Substitutions in a nanobody against an archaeal winged helix-turn-helix protein

The target was an ArnR1-like winged helix-turn-helix domain-containing protein from a Thorarchaeota archaeon.

Target sequence: MESSESSTIATFSAETIRHLIGGMGIELLSLIQQGCVNDYELKRYSSITQGCLDVKIPLLKTLSLLTGDSDGYEITALGETFLQRVLGWED

Starting nanobody, numbered sequentially along the chain: DVQLVESGGGVVQPGGSLRLSCVASGYTSSLIVIGWYRQAPGKEREKVAHIFSAGGTVYADSAKGRFTISRDESKNTVYLQMNSLRPEDTAAYYCRAQGLSESDDYWGQGTLVTVSS

Co-folded model of the target and the binder:
């Protein structure tokens, strides 16, 4: 059982979160986990636009999946757990 | 429903190259990520690489620098270019596509890659 630092995330299911952030939100988290940690790199290694970043980044932060700012994003432990559940294979 | 058909597998010598193709058909507009997985005899299936709708890519450590995943949206096709192949890359390679819902999780039948002298 993980140690939760946010009760807001504990009240939403992973299914609900994936629909809230959409495929683009999942893609953003994956890129940041892989080392694309700023707006420039995110736009360079995908077709993600600044407009999309301006909408999705605040949402990801509100859900405690991401921290940081446009010069240095970091995925949180909760964000890593979420990605493993959504994109990993399940027993 | 989504159908995935892999092709491009075969027998190749160490150091060689192969290009795998995965053609997706059916209700593909709901897909968010398509990728490649492999399973060697007697081993667990493992992720190789995947590509998202906006072109973002993720690679397993074993694939970095040797394999390149790419997508041709006009043909609903995802490719895996495999270079500098090694005997340990011998496996059945499977295409997997996932949509936003947990029920949108699709697998192909696989294509065999054999790397041997």
């Amino acid at each position: 059982m993980e140690s939760s630092e946010s009760s807001t995330i504990a009240t939403f299911s992973a299914e609900t979160i994936r629909h809230l952030i959409g495929g683009m939100g999942i893609e953003l988290l994956s890129l940041i986990q892989q080392g694309c940690v700023n707006d420039y790199e995110l736009k360079r290694y995908s077709s993600i636009t600044q407009g999309c970043l301006d909408v999705k980044i605040p949402l990801l932060k509100t859900l405690s999946l991401l921290t940081g700012d446009s010069d240095g994003y970091e995925i949180t432990a909760l964000g890593e757990t979420f990605l493993q559940r959504v994109l990993g294979w399940e027993d | 429903d989504v159908q995935l058909v892999e092709s491009g597998g075969g027998v190749v010598q160490p150091g060689g190259s192969l290009r795998l193709s995965c053609v997706a058909s059916g209700y593909t507009s709901s897909l968010i990520v398509i990728g490649w997985y492999r399973q060697a005899p007697g081993k667990e299936r493992e992720k190789v690489a995947h590509i998202f709708s906006a072109g973002g890519t993720v690679y397993a450590d074993s694939a970095k620098g040797r394999f390149t995943i790419s997508r041709d949206e006009s043909k609903n096709t995802v490719y895996l270019q495999m270079n500098s192949l090694r005997p340990e890359d011998t496996a059945a390679y499977y295409c997997r596509a996932q949509g936003l819902s947990e029920s949108d999780d699709y697998w192909g039948q696989g294509t065999l890659v054999t790397v041997s002298s």

The structures, and every verdict on whether binding rose, fell or held steady, came from computation rather than measurement.

1. Carrying leucine in place of both Phe52 and Gly55, the binder was predicted to bind far worse than the starting design, the initial template. In CDR2, Phe52 had rested against target Ile26, Glu27, Ser30 and Leu87, while the Gly55 backbone hydrogen-bonded to Glu27. The variant had no reliable pose, perhaps from losing a broad ring, crowding the loop, or both.

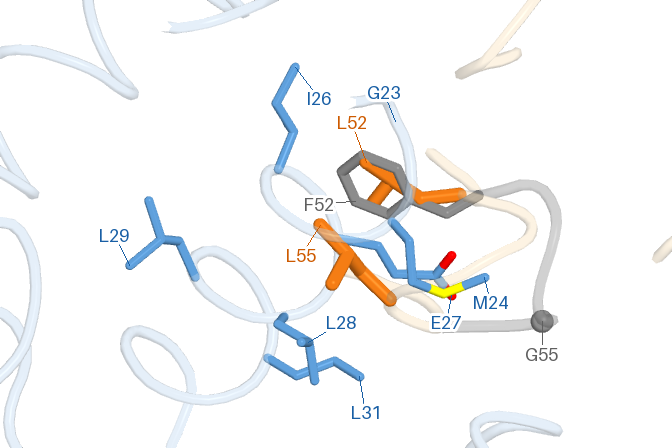
Leucines 52 and 55, overlaid on the earlier pose near target Ile26 and Glu27, with old side chains gray, new ones orange and target residues blue. In every panel, a dashed line is a polar contact in that particular model; the discussion ignores those that don't recur across predictions.

2. With arginine in place of His50, lysine in place of Gly55 and tyrosine in place of Leu100, predicted binding went down. Arg50 gained packing and a backbone hydrogen-bond partner in target Leu87, and Lys55 kept the bond to Glu27. In CDR3, however, Tyr100 lost leucine's packing against target Arg18, His19 and Gly22, which may have outweighed the gains. The template stayed.

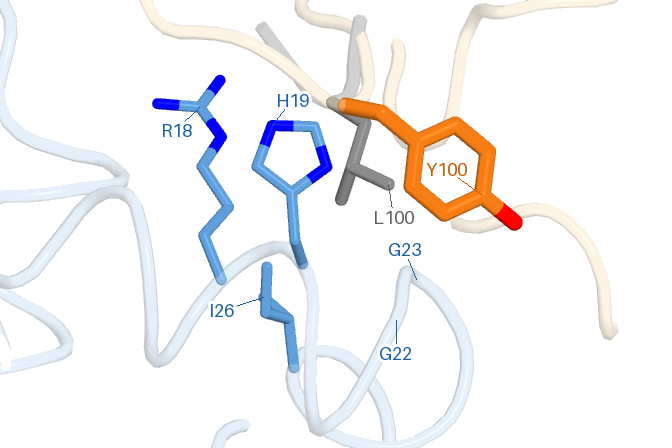
Tyrosine in place of Leu100, beside target Arg18, His19 and Gly22.

3. Here is what aspartate in place of Ser29 and phenylalanine in place of Ala54 did: they raised predicted affinity. Position 29, in CDR1, made no lasting contact before or after. Phe54 kept alanine's backbone bonds to target Glu27 and Ser47 and extended its packing from Met24 to Glu27 and Ile48. Covering that largely nonpolar patch was the likelier benefit, and both substitutions entered the template.

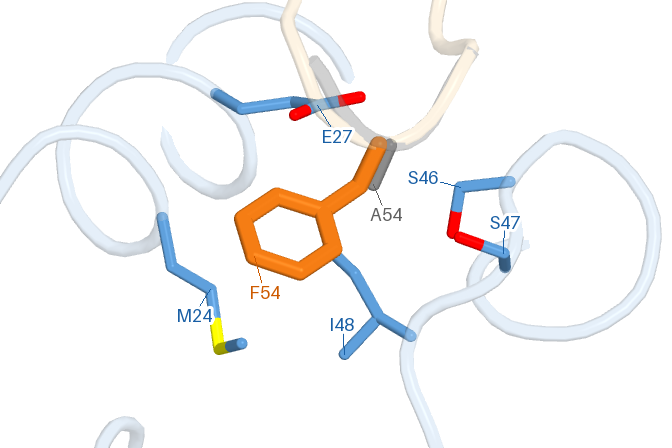
Phenylalanine in place of Ala54, with target Met24, Glu27, Ser47 and Ile48.

4. Relative to the template, threonine in place of Ile34, methionine in place of His50 and proline in place of Glu102 strengthened the modelled association. Position 34 still had no steady contact, and position 50 still only grazed target Leu87. Glu102 had sat near the target's equally negative Glu15, whereas Pro102 packed against Glu15 and Arg18, plausibly relieving a repulsion. All three were carried forward.

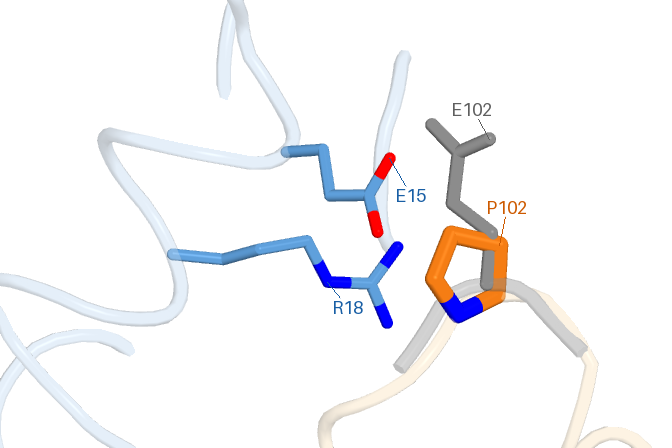
Proline in place of Glu102, next to target Glu15 and Arg18.

5. Taken together, methionine in place of Tyr59 and tyrosine in place of Gly99 appeared to disfavor binding strongly in the prediction. The Tyr59 backbone had bonded to target Gln34, and Gly99 had only brushed Arg18. No dependable pose emerged, and those sparse contacts did not explain why, although CDR3 may have needed glycine's flexibility. Neither was kept.

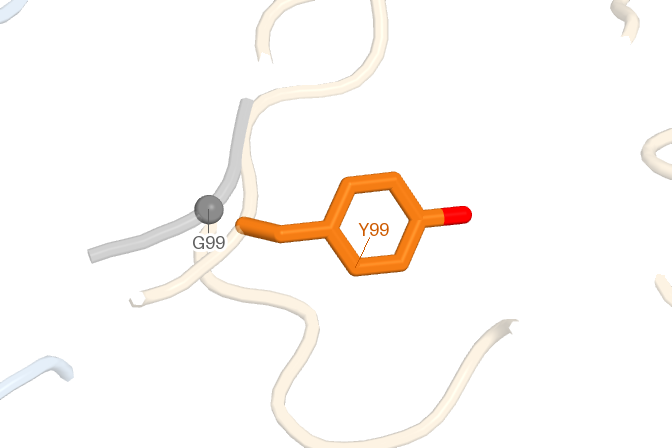
Tyrosine in place of Gly99, overlaid on the earlier pose, with no target residue near enough to draw.

6. Given lysine in place of Gly55 and histidine in place of both Gly56 and Tyr59, the binder was expected to bind far worse and could not be placed with confidence. Both glycine backbones had bonded to target Glu27, and Tyr59's to Gln34. Lys55 had been compatible with a pose in step 2, so suspicion fell on the histidines or the combination. The template stood.

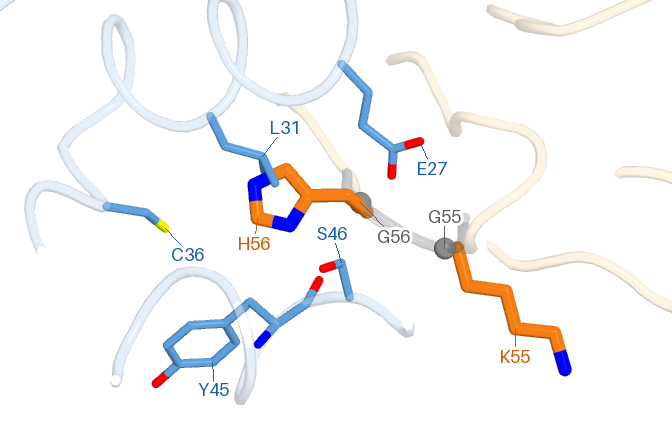
Lysine and histidine in place of Gly55 and Gly56, overlaid on the earlier pose near target Glu27, Leu31 and Tyr45.

7. For leucine in place of Tyr59 and glutamine in place of Leu100, the predicted direction was upward. Leu59 preserved the backbone bond to target Gln34. Gln100 gave up packing on target Arg18 and His19, but kept its backbone bond to Arg18, still lay against Gly22, and added side-chain hydrogen bonds to the backbone of Arg18 and Gly23. An amide seemed well suited to those exposed backbone groups. This became the template.

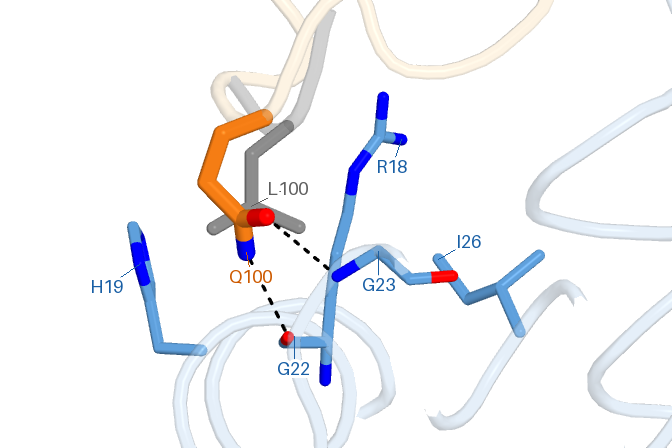
Glutamine in place of Leu100, with target Arg18, Gly22 and Gly23.

8. Serine in place of Ile32 and glutamate in place of Gly99 sharply lowered predicted affinity, leaving no trustworthy pose. Ile32, in CDR1, had covered target Gly23, and the Gly99 backbone had bonded to Arg18. Serine would offer little nonpolar cover, and glutamate might have constrained CDR3, as tyrosine might have in step 5. Both were dropped.

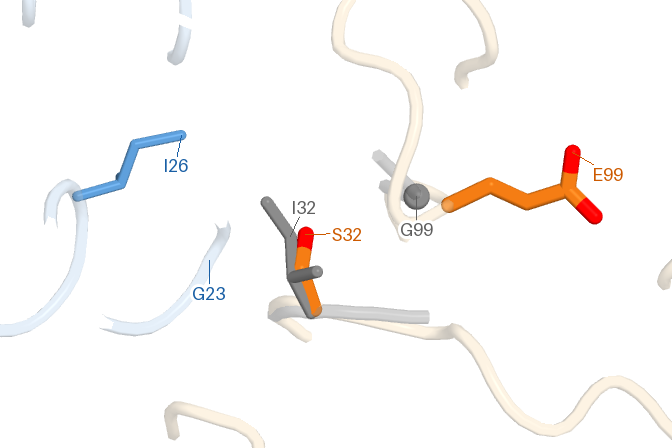
Serine and glutamate in place of Ile32 and Gly99, overlaid on the earlier pose near target Gly23 and Ile26.

9. Compared with the template, tryptophan in place of Phe52, leucine in place of Phe54 and aspartate in place of Gly56 greatly weakened the computed association. The binder sat differently: Trp52 lay against target Ser30, Gln33, Gln34 and Leu87, Leu54 against Leu31, Gln34 and Tyr45, and Asp56 against Gln34. All three positions lost contact with target Glu27, which may have repelled the aspartate. The template was retained.

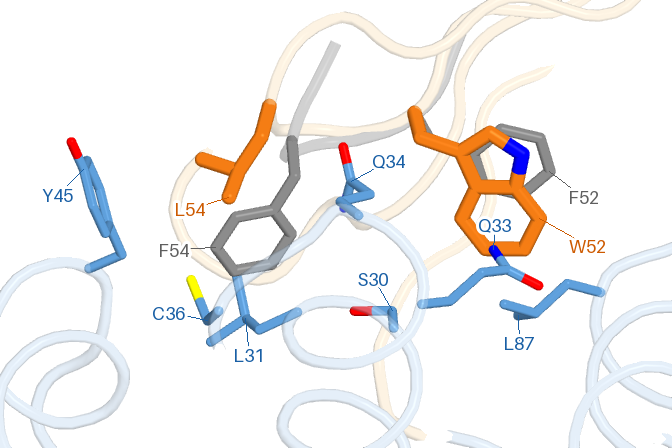
Tryptophan and leucine in place of Phe52 and Phe54 near target Ser30, Gln34 and Tyr45, with the old binder laid onto the new pose.

10. As a pair, alanine in place of Phe54 and leucine in place of Gln100 appeared to disfavor modelled binding, and were not adopted. Ala54 kept its backbone bonds but packed only on target Met24, losing the packing on Glu27 and Ile48. Leu100 traded glutamine's side-chain bonds for nonpolar contact, and binder Gly99 lost its bond to target Arg18. This fitted the readings of steps 3 and 7 without separating the two effects.

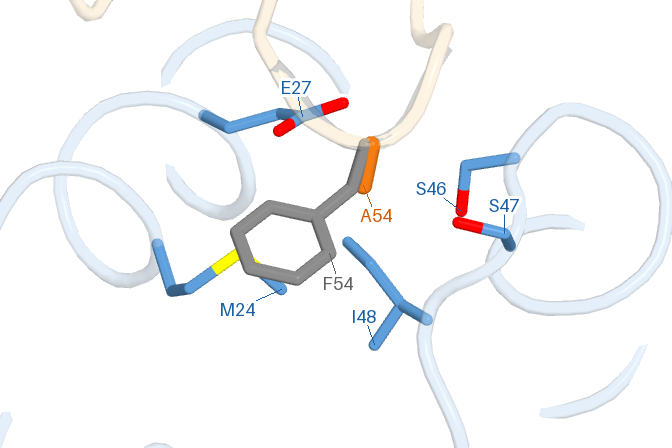
Alanine in place of Phe54, beside target Met24, Glu27 and Ile48.

11. Bearing arginine in place of Phe54 and glutamate in place of Gly56, the binder was predicted to bind far worse, with no credible pose. Arginine put a charge where the ring had covered target Met24 and Ile48, and glutamate put an acid where the backbone had bonded to the acidic Glu27. Either could have been disruptive, and the template stayed.

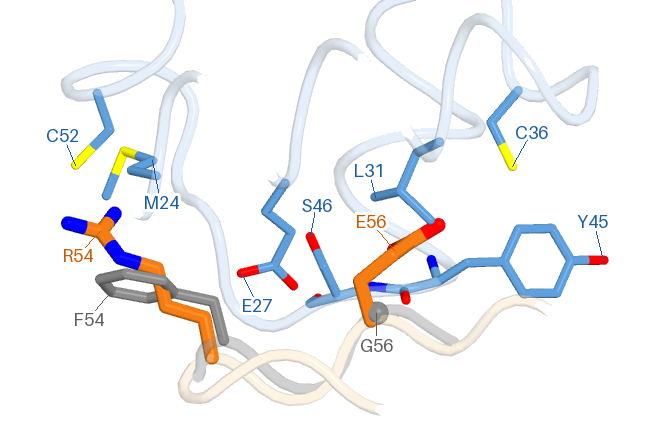
Arginine and glutamate in place of Phe54 and Gly56, overlaid on the earlier pose near target Met24, Glu27 and Tyr45.

12. With asparagine in place of both Phe52 and Gly56, and glutamine in place of Ser101, predicted binding fell steeply and the pose became uncertain. Phe52 had packed on target Glu27 and Ser30, Gly56 had bonded to Glu27, and Ser101 had scarcely reached Arg18. Asparagine is neutral, so any trouble at position 56 may have involved space or backbone shape as well as charge. None was kept.

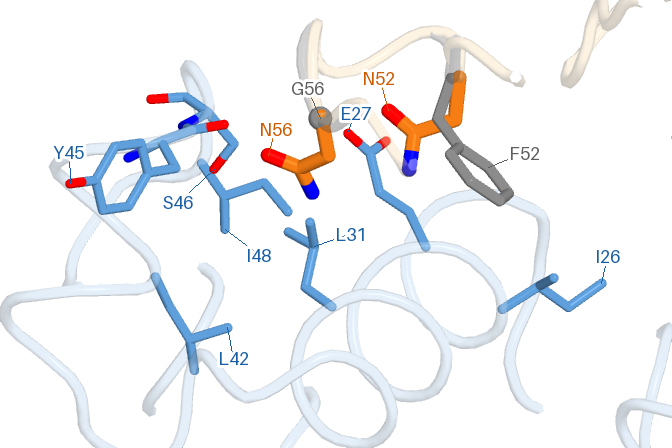
Asparagines in place of Phe52 and Gly56, overlaid on the earlier pose near target Ile26, Glu27 and Leu31.

13. Histidine in place of Met50, tyrosine in place of Leu59 and leucine in place of Gln100, all starting residues, lowered predicted affinity greatly. His50 reached target Trp89, but Tyr59 made no steady contact and Leu100 lacked glutamine's side-chain bonds. The binder also lost Arg45's packing on target Trp89, Thr57's bond to Gln34 and Val58's packing on Ser30, suggesting a broadly loosened interface. The template was unchanged.

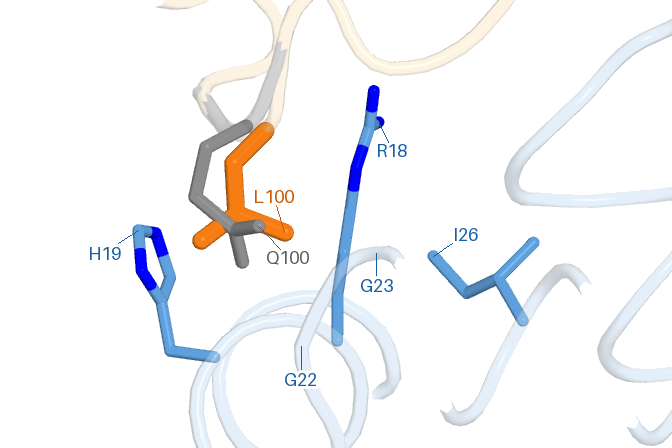
Leucine in place of Gln100, with target Arg18, His19 and Gly22.

14. Against the template, glycine in place of Ser53 and arginine in place of Gly55 severely weakened the modelled association, and no convincing pose remained. Ser53 had made only glancing contact with target Glu27, while the Gly55 backbone had bonded to it. Arginine might have complemented that acid, but moving the glycine could have reshaped the loop. Both were discarded.

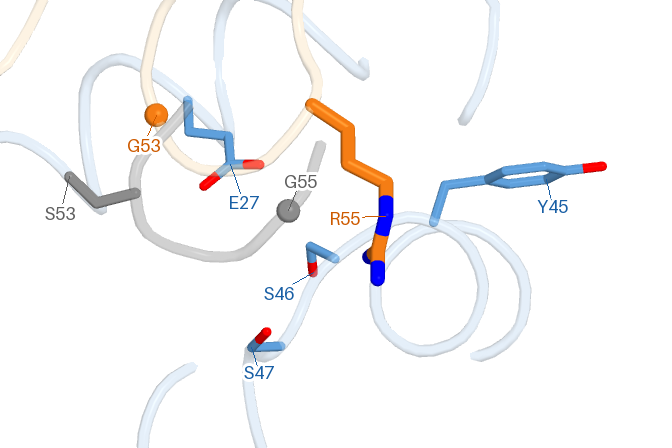
Glycine and arginine in place of Ser53 and Gly55, near target Glu27, Tyr45 and Ser47.

15. In combination, serine in place of Phe54 and leucine in place of Gln100 appeared unfavorable for predicted binding. Ser54 added a hydrogen bond to target Glu27 but lost all the ring's packing. Leu100 again lacked the amide's bonds, and binder Gly55 and Gly99 lost theirs to target Glu27 and Arg18. The new polar contact apparently could not compensate, and the template held.

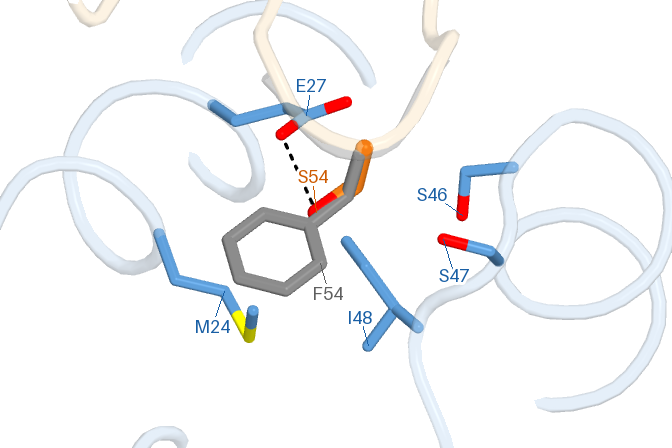
Serine in place of Phe54, beside target Met24, Glu27 and Ser47.

16. Carrying isoleucine in place of Val58 and arginine in place of Pro102, the binder was computed to bind far worse. Ile58 packed on target Ser30 and Gln34 as valine had. Arg102 bonded to target Glu15 through its backbone, but formed no salt bridge and lost proline's packing. Binder Leu59 and Gln100 also lost bonds to target Gln34 and Gly23. The nearby target Arg18 may have made a positive charge unwelcome. Neither substitution was retained.

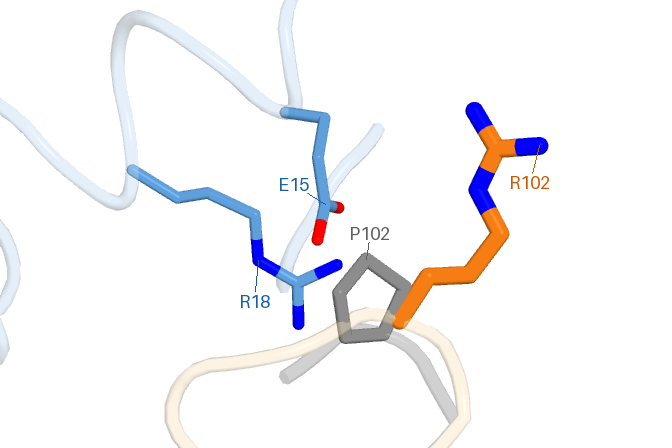
Arginine in place of Pro102, with target Glu15 and Arg18.

17. For leucine in place of Phe54, proline in place of Arg96 and leucine in place of Pro102, the predicted direction was steeply downward. Leu54 reproduced phenylalanine's contacts, and Leu102 packed on target Glu15, Arg18 and Val86. Pro96, however, lost arginine's hydrogen bonds to the backbone of target Leu87 and Gly88, and neighboring contacts were reshuffled. That loss, or proline's strain on the base of CDR3, seemed the likeliest cause. The template stayed.

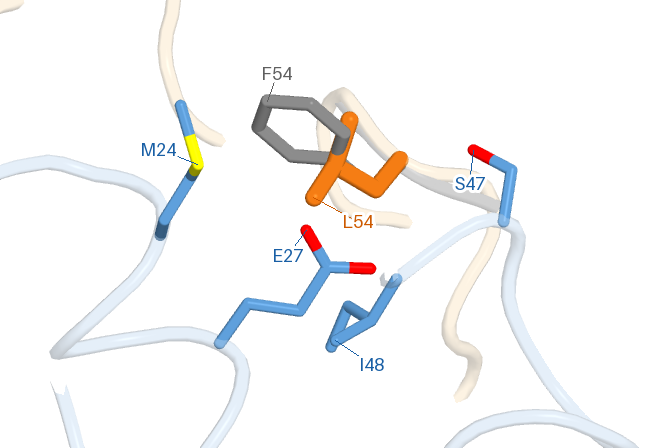
Leucine in place of Phe54, against target Met24, Glu27 and Ile48.

18. Threonine in place of Val33, aspartate in place of Phe52 and tyrosine in place of Gly99 cut predicted affinity drastically, and no pose could be trusted. Val33 had only skimmed target Leu87. Aspartate replaced a ring lying against the acidic target Glu27, and tyrosine replaced the glycine bonded to Arg18, so either was a plausible cause. None was carried forward.

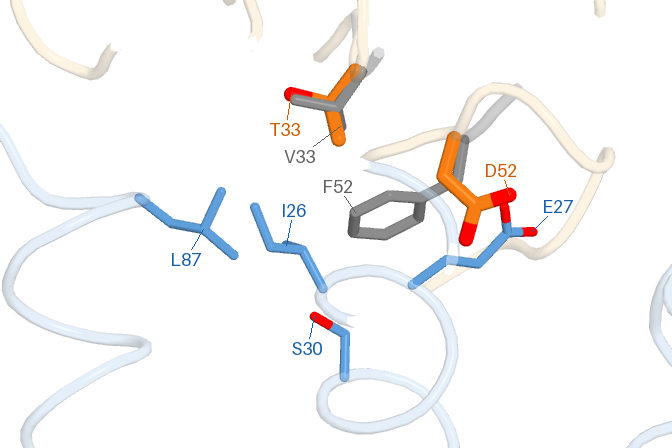
Aspartate and threonine in place of Phe52 and Val33, overlaid on the earlier pose near target Glu27, Ser30 and Leu87.

The best design was the template from step 7, with Asp29, Thr34, Met50, Phe54, Leu59, Gln100 and Pro102. It had a confidently modelled interface and was predicted to bind far better than the start.

Final sequence: DVQLVESGGGVVQPGGSLRLSCVASGYTDSLIVTGWYRQAPGKEREKVAMIFSFGGTVLADSAKGRFTISRDESKNTVYLQMNSLRPEDTAAYYCRAQGQSPSDDYWGQGTLVTVSS

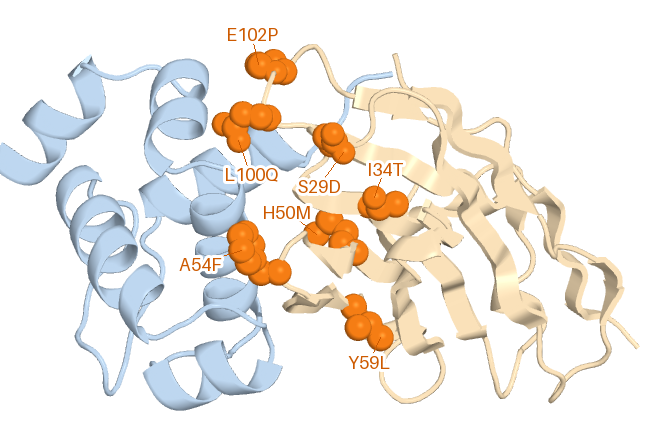
The final complex, with the target pale blue, the binder pale orange and the side chains that differ from the start as orange spheres.

Because substitutions always came in groups, the preferences at single positions remained inferences. In CDR2, the predictions favored phenylalanine at 52 against target Glu27 and Ser30, and a large nonpolar side chain at 54, preferably phenylalanine, over target Met24 and Ile48. They also favored a loop whose backbone could bond to target Glu27 and Ser47, with glycines at 55 and 56, followed by backbone bonds from 57 and 59 to Gln34.

In CDR3, they favored arginine at 96 and glutamine at 98 to reach the backbone of target Val86 to Gly88, glycine at 99, glutamine at 100 for the backbone of Arg18 and Gly23, and uncharged proline at 102 against Glu15 and Arg18. Binder Ile32 covered target Gly23, while framework residues Tyr37, Arg45 and Trp107 packed on target Trp89.

The predictions argued against small or charged residues at 54, a charge of either sign at 102, and proline at 96. Above all, they argued for leaving binder Phe52, Gly56 and Gly99 alone, since every variant that replaced one of them lost or changed its pose.